The binder, an antibody Fv, covered a surface of an HTH cro/C1-type domain-containing protein formed mainly by the target's C-terminal loop, where acidic residues flank a largely nonpolar stretch, together with nearby strand residues. All structures and binding effects described here are computed estimates that experiments would have to confirm.

Target sequence: MPIIINLDVQLAKKKMSVTDFAAAIEITPANVSVLKNGRAKAVRFTTLDAICRVLDCQPGDILEWVPDDHPAAIAAAEGEA

Starting design: VH: QVQLQESGPGLVKPSETLSLTCTVSGFSVTKYALHWVRQAPGKGLEWLGVIRSDGKTKYNTPFTSRLTISVDTSKNQFSLKLSSVTAADTAVYYCARFEERTILHWGQGTLVTVSS VL: EIVLTQSPDFQSVTPKEKVTITCRASQSIKNRLHWYQQKPDQSPKLLIKHALYLQSGIPSRFSGSGSGTDFTLTINSLEAEDAATYYCQQNYSFPLTFGQGTKLEIK

Residues are numbered sequentially along each chain; binder residues carry the prefix VH or VL, and unprefixed residues belong to the target. At the start, VL F94 in CDR-L3 lay against D69, H70, P71 and I74, while CDR-H1 hydrogen-bonded to E78 and G79. VL K30 and VL R32 formed salt bridges with E64, as did VH K58 with D69. Each variant was built from and compared with the reference, the best design up to that point.

The first variant combined VH A33F with VL F94T and was predicted to bind worse. The alanine's backbone had hydrogen-bonded to E78, and the phenylalanine had covered four loop residues. The variant could not be placed reliably, and possible crowding near E78 could not be separated from the loss of the VL ring.

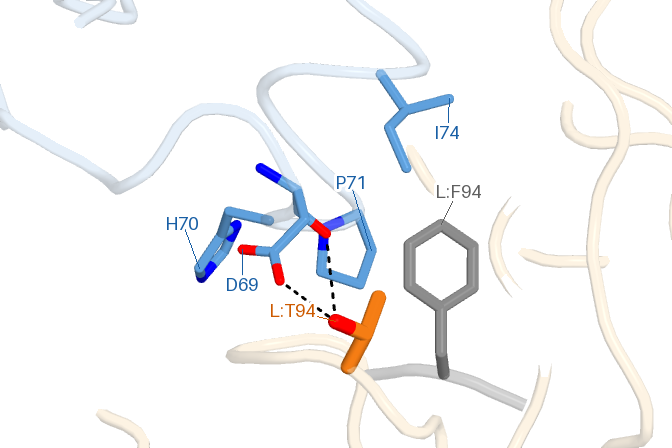
VL F94T near D69, H70, P71 and I74, with the old side chain in gray, the new one in orange and target residues in blue. The close-ups each come from a single predicted structure, whose polar contacts are dashed; the text goes by what most predictions agree on, which may be fewer bonds.

VL F94G alone was computed to be unfavorable. Glycine left no side chain to rest against D69, H70, P71 and I74. No dependable pose emerged, but lost packing and a more flexible CDR-L3 were both plausible causes.

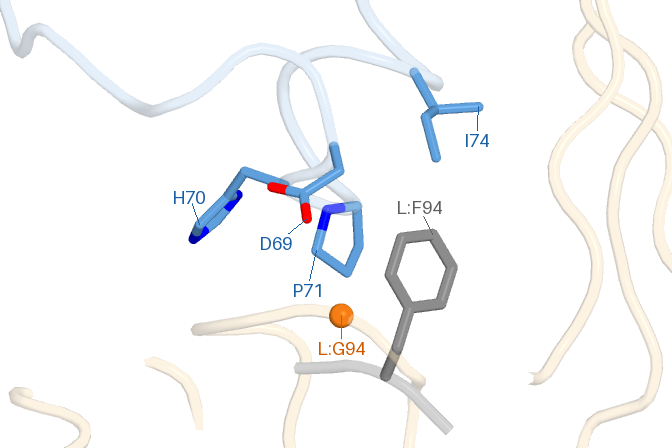
VL F94G beside target residues D69, H70, P71 and I74.

VH R52K in CDR-H2 left predicted affinity essentially unchanged. Lysine touched I74 as arginine had, suggesting that either long, positively charged side chain could serve. Like other neutral replacements, it was not retained.

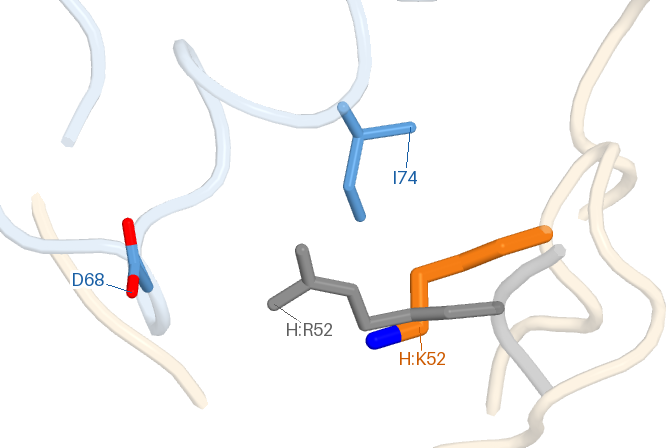
VH R52K with target residues D68 and I74.

VH Y32F was predicted to be harmless. Tyrosine had contacted E78 and G79, and phenylalanine kept the E78 contact, so the hydroxyl appeared to contribute little.

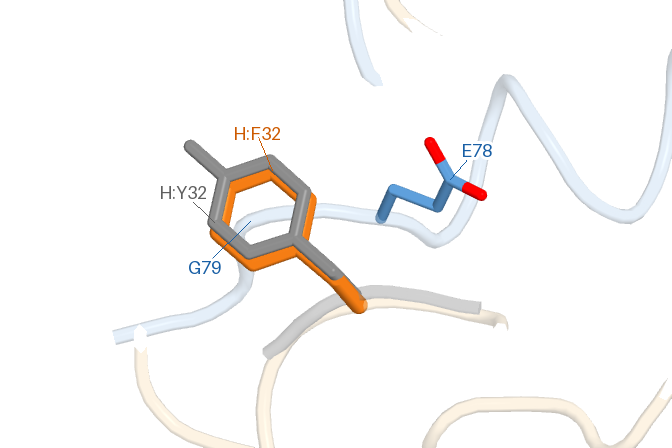
VH Y32F near E78 and G79, with the old binder superimposed on the new pose.

For VL L52Q with VL L96S, the predicted effect was negative. VL L52 had made no consistent target contact, whereas VL L96 had rested on P71. A small polar serine would cover proline poorly, making it the likelier cause, although neither replacement was tested alone and the variant's pose was uncertain.

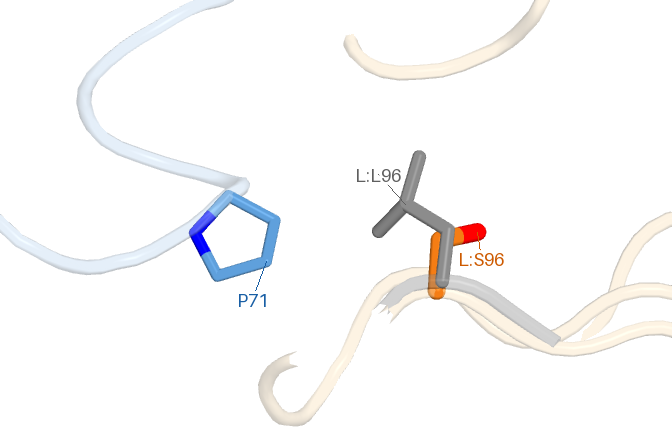
VL L96S near P71, with the variant superimposed on the earlier design's pose.

Predicted affinity decreased with VL F94L, and the model found no reliable binding mode. Since leucine is also hydrophobic, the patch of D69, H70, P71 and I74 seemed to need the size or flat face of an aromatic ring.

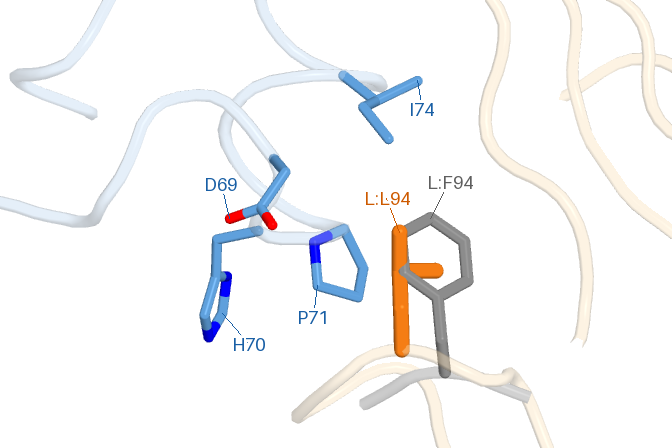
VL F94L alongside D69, H70, P71 and I74.

Pairing VH R101T with VL R32F was computed to be neutral. VH R101 had hydrogen-bonded to the I5 backbone and touched A75, while the threonine touched A72. In VL, the salt bridge with E64 gave way to ring packing against H70. The pose shifted, adding VH contacts with A75, A76 and A77 but separating VL F94 from H70, so gains may have offset losses.

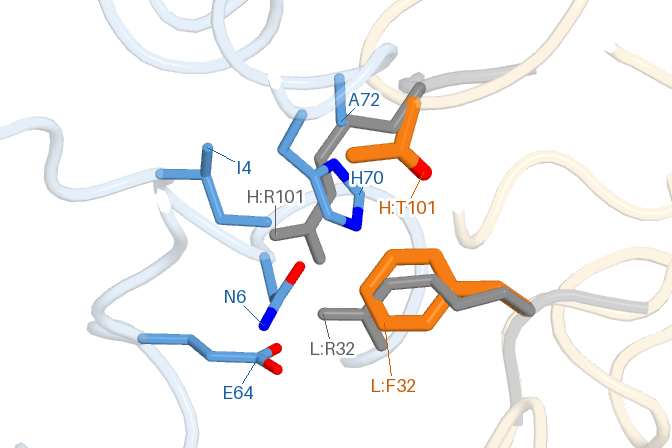
VH R101T and VL R32F among I4, N6, E64, H70 and A72, with the old binder overlaid on the new pose.

VH A33Q was predicted to bind about as well as the reference. The backbone hydrogen bond to E78 was exchanged for a bond to the P71 backbone and contact with I74, while VL F94 lost touch with D69 and H70. The longer side chain apparently redistributed contacts without net benefit.

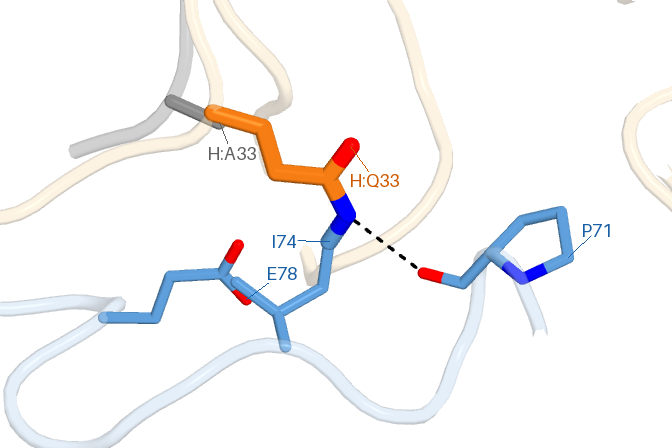
VH A33Q with P71, I74 and E78, the old binder overlaid on the new pose.

The variant carrying VH A33T and VL R32Y was predicted to bind better and became the reference. Threonine kept the backbone hydrogen bond to E78 and added another through its side chain. Tyrosine replaced the E64 salt bridge with a hydrogen bond and lay against both E64 and H70. Elsewhere, VH F98 reached P71 and VH T102 reached A72, although D69 lost its contacts with VH K58 and VL F94, and VH R101 released I5. Both new hydroxyls suited their carboxylate partners, but the gain could not be assigned to either replacement.

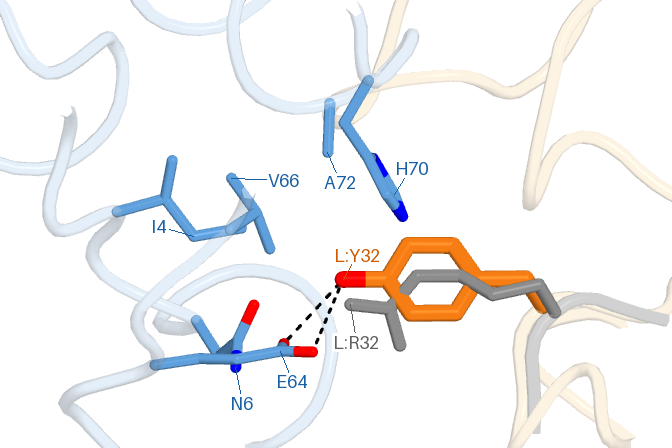
VL R32Y among I4, N6, E64, V66, H70 and A72, with the old binder overlaid on the new pose.

On this background, VL Y92R with VL F94G was computed to be strongly unfavorable. The tyrosine had held H70 through packing and a backbone hydrogen bond, and the phenylalanine had covered P71 and I74. Removing both rings probably stripped much of the CDR-L3 contact surface, though there was no trustworthy pose to inspect.

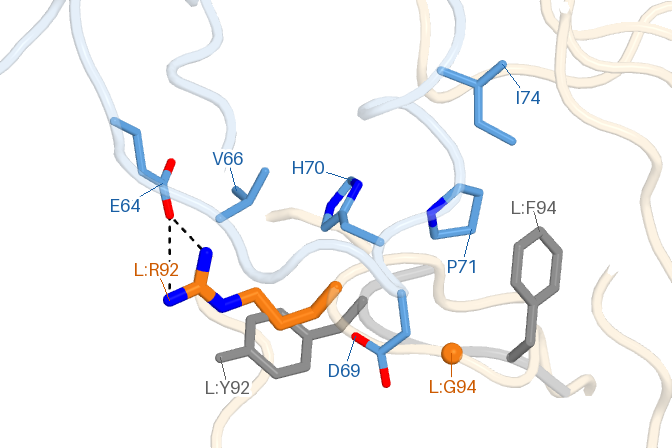
VL Y92R and VL F94G with E64, V66, D69, H70, P71 and I74.

VL N91I made no appreciable difference to predicted affinity. Isoleucine, like asparagine, only grazed H70 and P71. VH R101 regained its bond to I5 and VL L96 its contact with P71, while VH E100 lost contact with D8. The reference was kept.

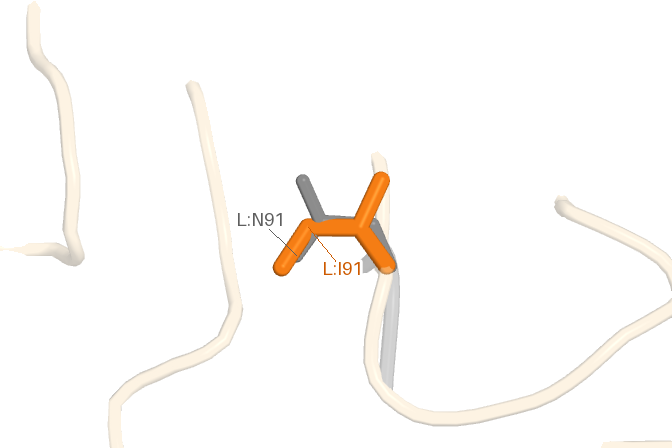
Close-up of VL N91I, with no target residue near enough to be drawn.

VL F94G, now made alone in the updated reference, was predicted to be harmful. It removed the ring that had met P71 and I74, and the binder could not be positioned with confidence. The retained replacements evidently did not make that ring dispensable.

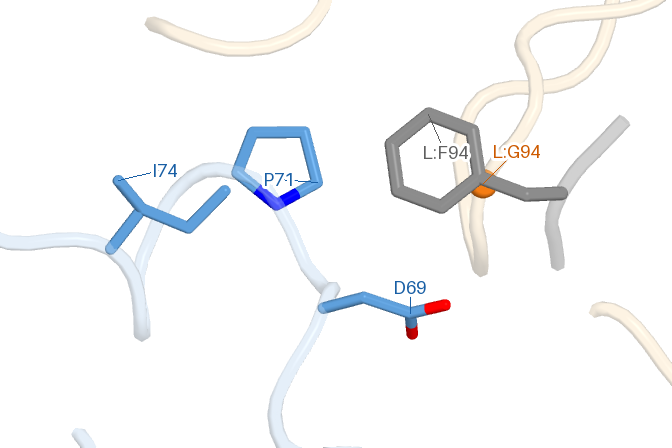
VL F94G next to D69, P71 and I74.

With VL N31F, predicted affinity increased, and the replacement was carried forward. Asparagine had only brushed V9, whereas phenylalanine lay against V9 and K13 on a target helix, a plausible match for the valine and the hydrocarbon part of the lysine. The pose also shifted. VH R52 moved from I74 to a hydrogen bond with the D68 backbone, VH F98 moved from P71 to A72, and VH E100 left D8 and formed a salt bridge with K36. Some of the benefit may have come from this rearrangement.

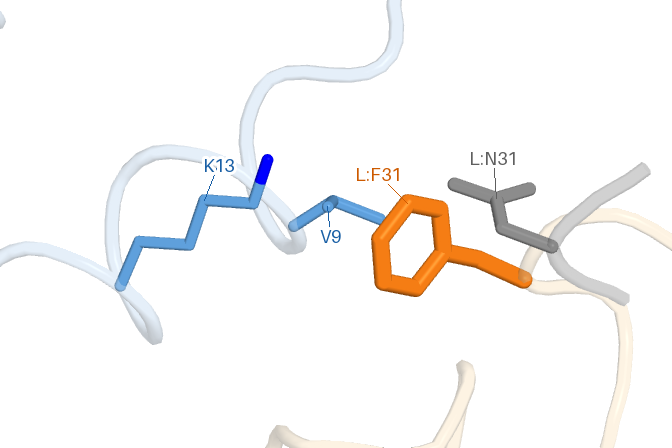
VL N31F with target residues V9 and K13.

The VH Y32R variant was predicted to bind worse. Tyrosine had rested on G79, but arginine made only glancing contact with E78, G79 and A81, and the backbone hydrogen bond between VH K31 and G79 disappeared. Despite the nearby negative charge, a ring appeared to support this end of the loop better.

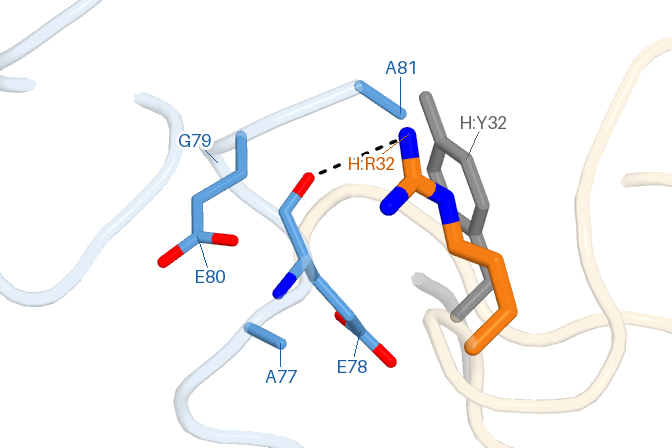
VH Y32R beside target residues A77 through A81.

VH R52N had a negative predicted effect. Arginine had bonded to the D68 backbone and touched A75, whereas asparagine contacted I74. Some packing was gained elsewhere, but the VH R101 salt bridge with D8 was lost, as were the contacts of VH F98 with A72 and VL F31 with K13. Together with the earlier tolerance of lysine, this suggested that length or positive charge mattered here.

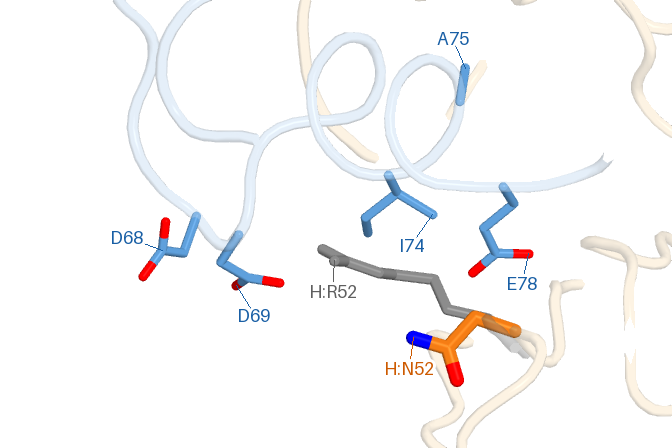
VH R52N among D68, D69, I74, A75 and E78.

Combining VH K31R with VH Y32R left predicted binding about level with the reference, which was retained. VH R31 contacted A77 in place of the backbone bond to G79, VH R32 only skimmed E78 and G79, and VH R52 gained contact with D69. Because VH Y32R alone had been unfavorable, VH K31R seemed to compensate, perhaps through the added packing.

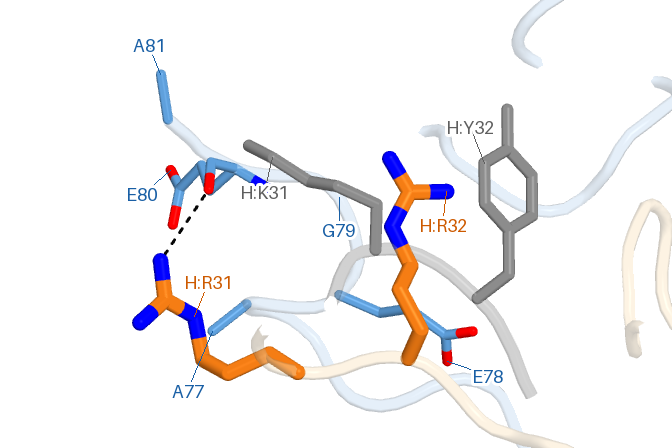
VH K31R and VH Y32R beside target residues A77 through A81.

VL H50V in CDR-L2 was predicted to bind far better and was adopted. Histidine had hydrogen-bonded to D8 and contacted D8 and V9; valine kept both contacts without the hydrogen bond. VH R101 lost contact with I4, and VL Y32 with A72, so the contacts did not explain the large gain. A compact nonpolar side chain may simply have been less costly to bury against the helix.

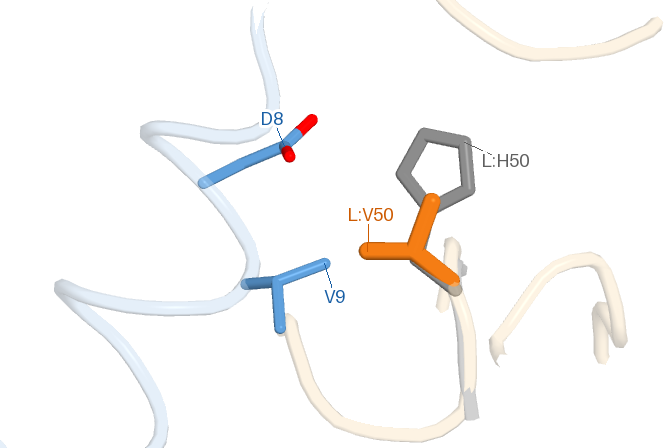
VL H50V with target residues D8 and V9.

This last variant was the best overall. It carried VH A33T, VL N31F, VL R32Y and VL H50V, had a confidently modelled interface, and was predicted to bind far better than the start.

Final design: VH: QVQLQESGPGLVKPSETLSLTCTVSGFSVTKYTLHWVRQAPGKGLEWLGVIRSDGKTKYNTPFTSRLTISVDTSKNQFSLKLSSVTAADTAVYYCARFEERTILHWGQGTLVTVSS VL: EIVLTQSPDFQSVTPKEKVTITCRASQSIKFYLHWYQQKPDQSPKLLIKVALYLQSGIPSRFSGSGSGTDFTLTINSLEAEDAATYYCQQNYSFPLTFGQGTKLEIK

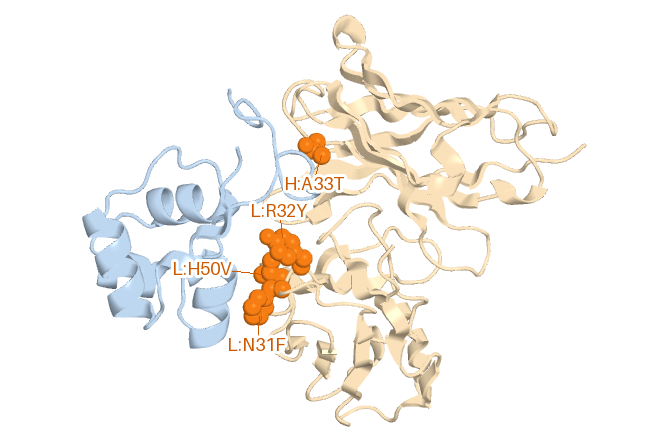
The final complex, with the target in pale blue, the binder in pale orange and side chains that differ from the start as orange spheres.

Overall, the predictions favored a binder that held the C-terminal loop while presenting nonpolar side chains to the helix bearing D8, V9 and K13. The clearest preferences were phenylalanine at VL 94 against the loop around P71, phenylalanine at VL 31 against V9 and K13, and valine at VL 50 against D8 and V9. Threonine at VH 33 and tyrosine at VL 32, hydrogen-bonding to E78 and E64 respectively, were favored as a pair. VH 52 suited a long basic residue and VH 32 an aromatic one. Salt bridges to D8, K36, E64 and D69 completed the modelled interface, although their individual value was not established. The predictions argued against small or aliphatic residues at VL 94, a short neutral residue at VH 52, and arginine at VH 32 without a compensating neighbor.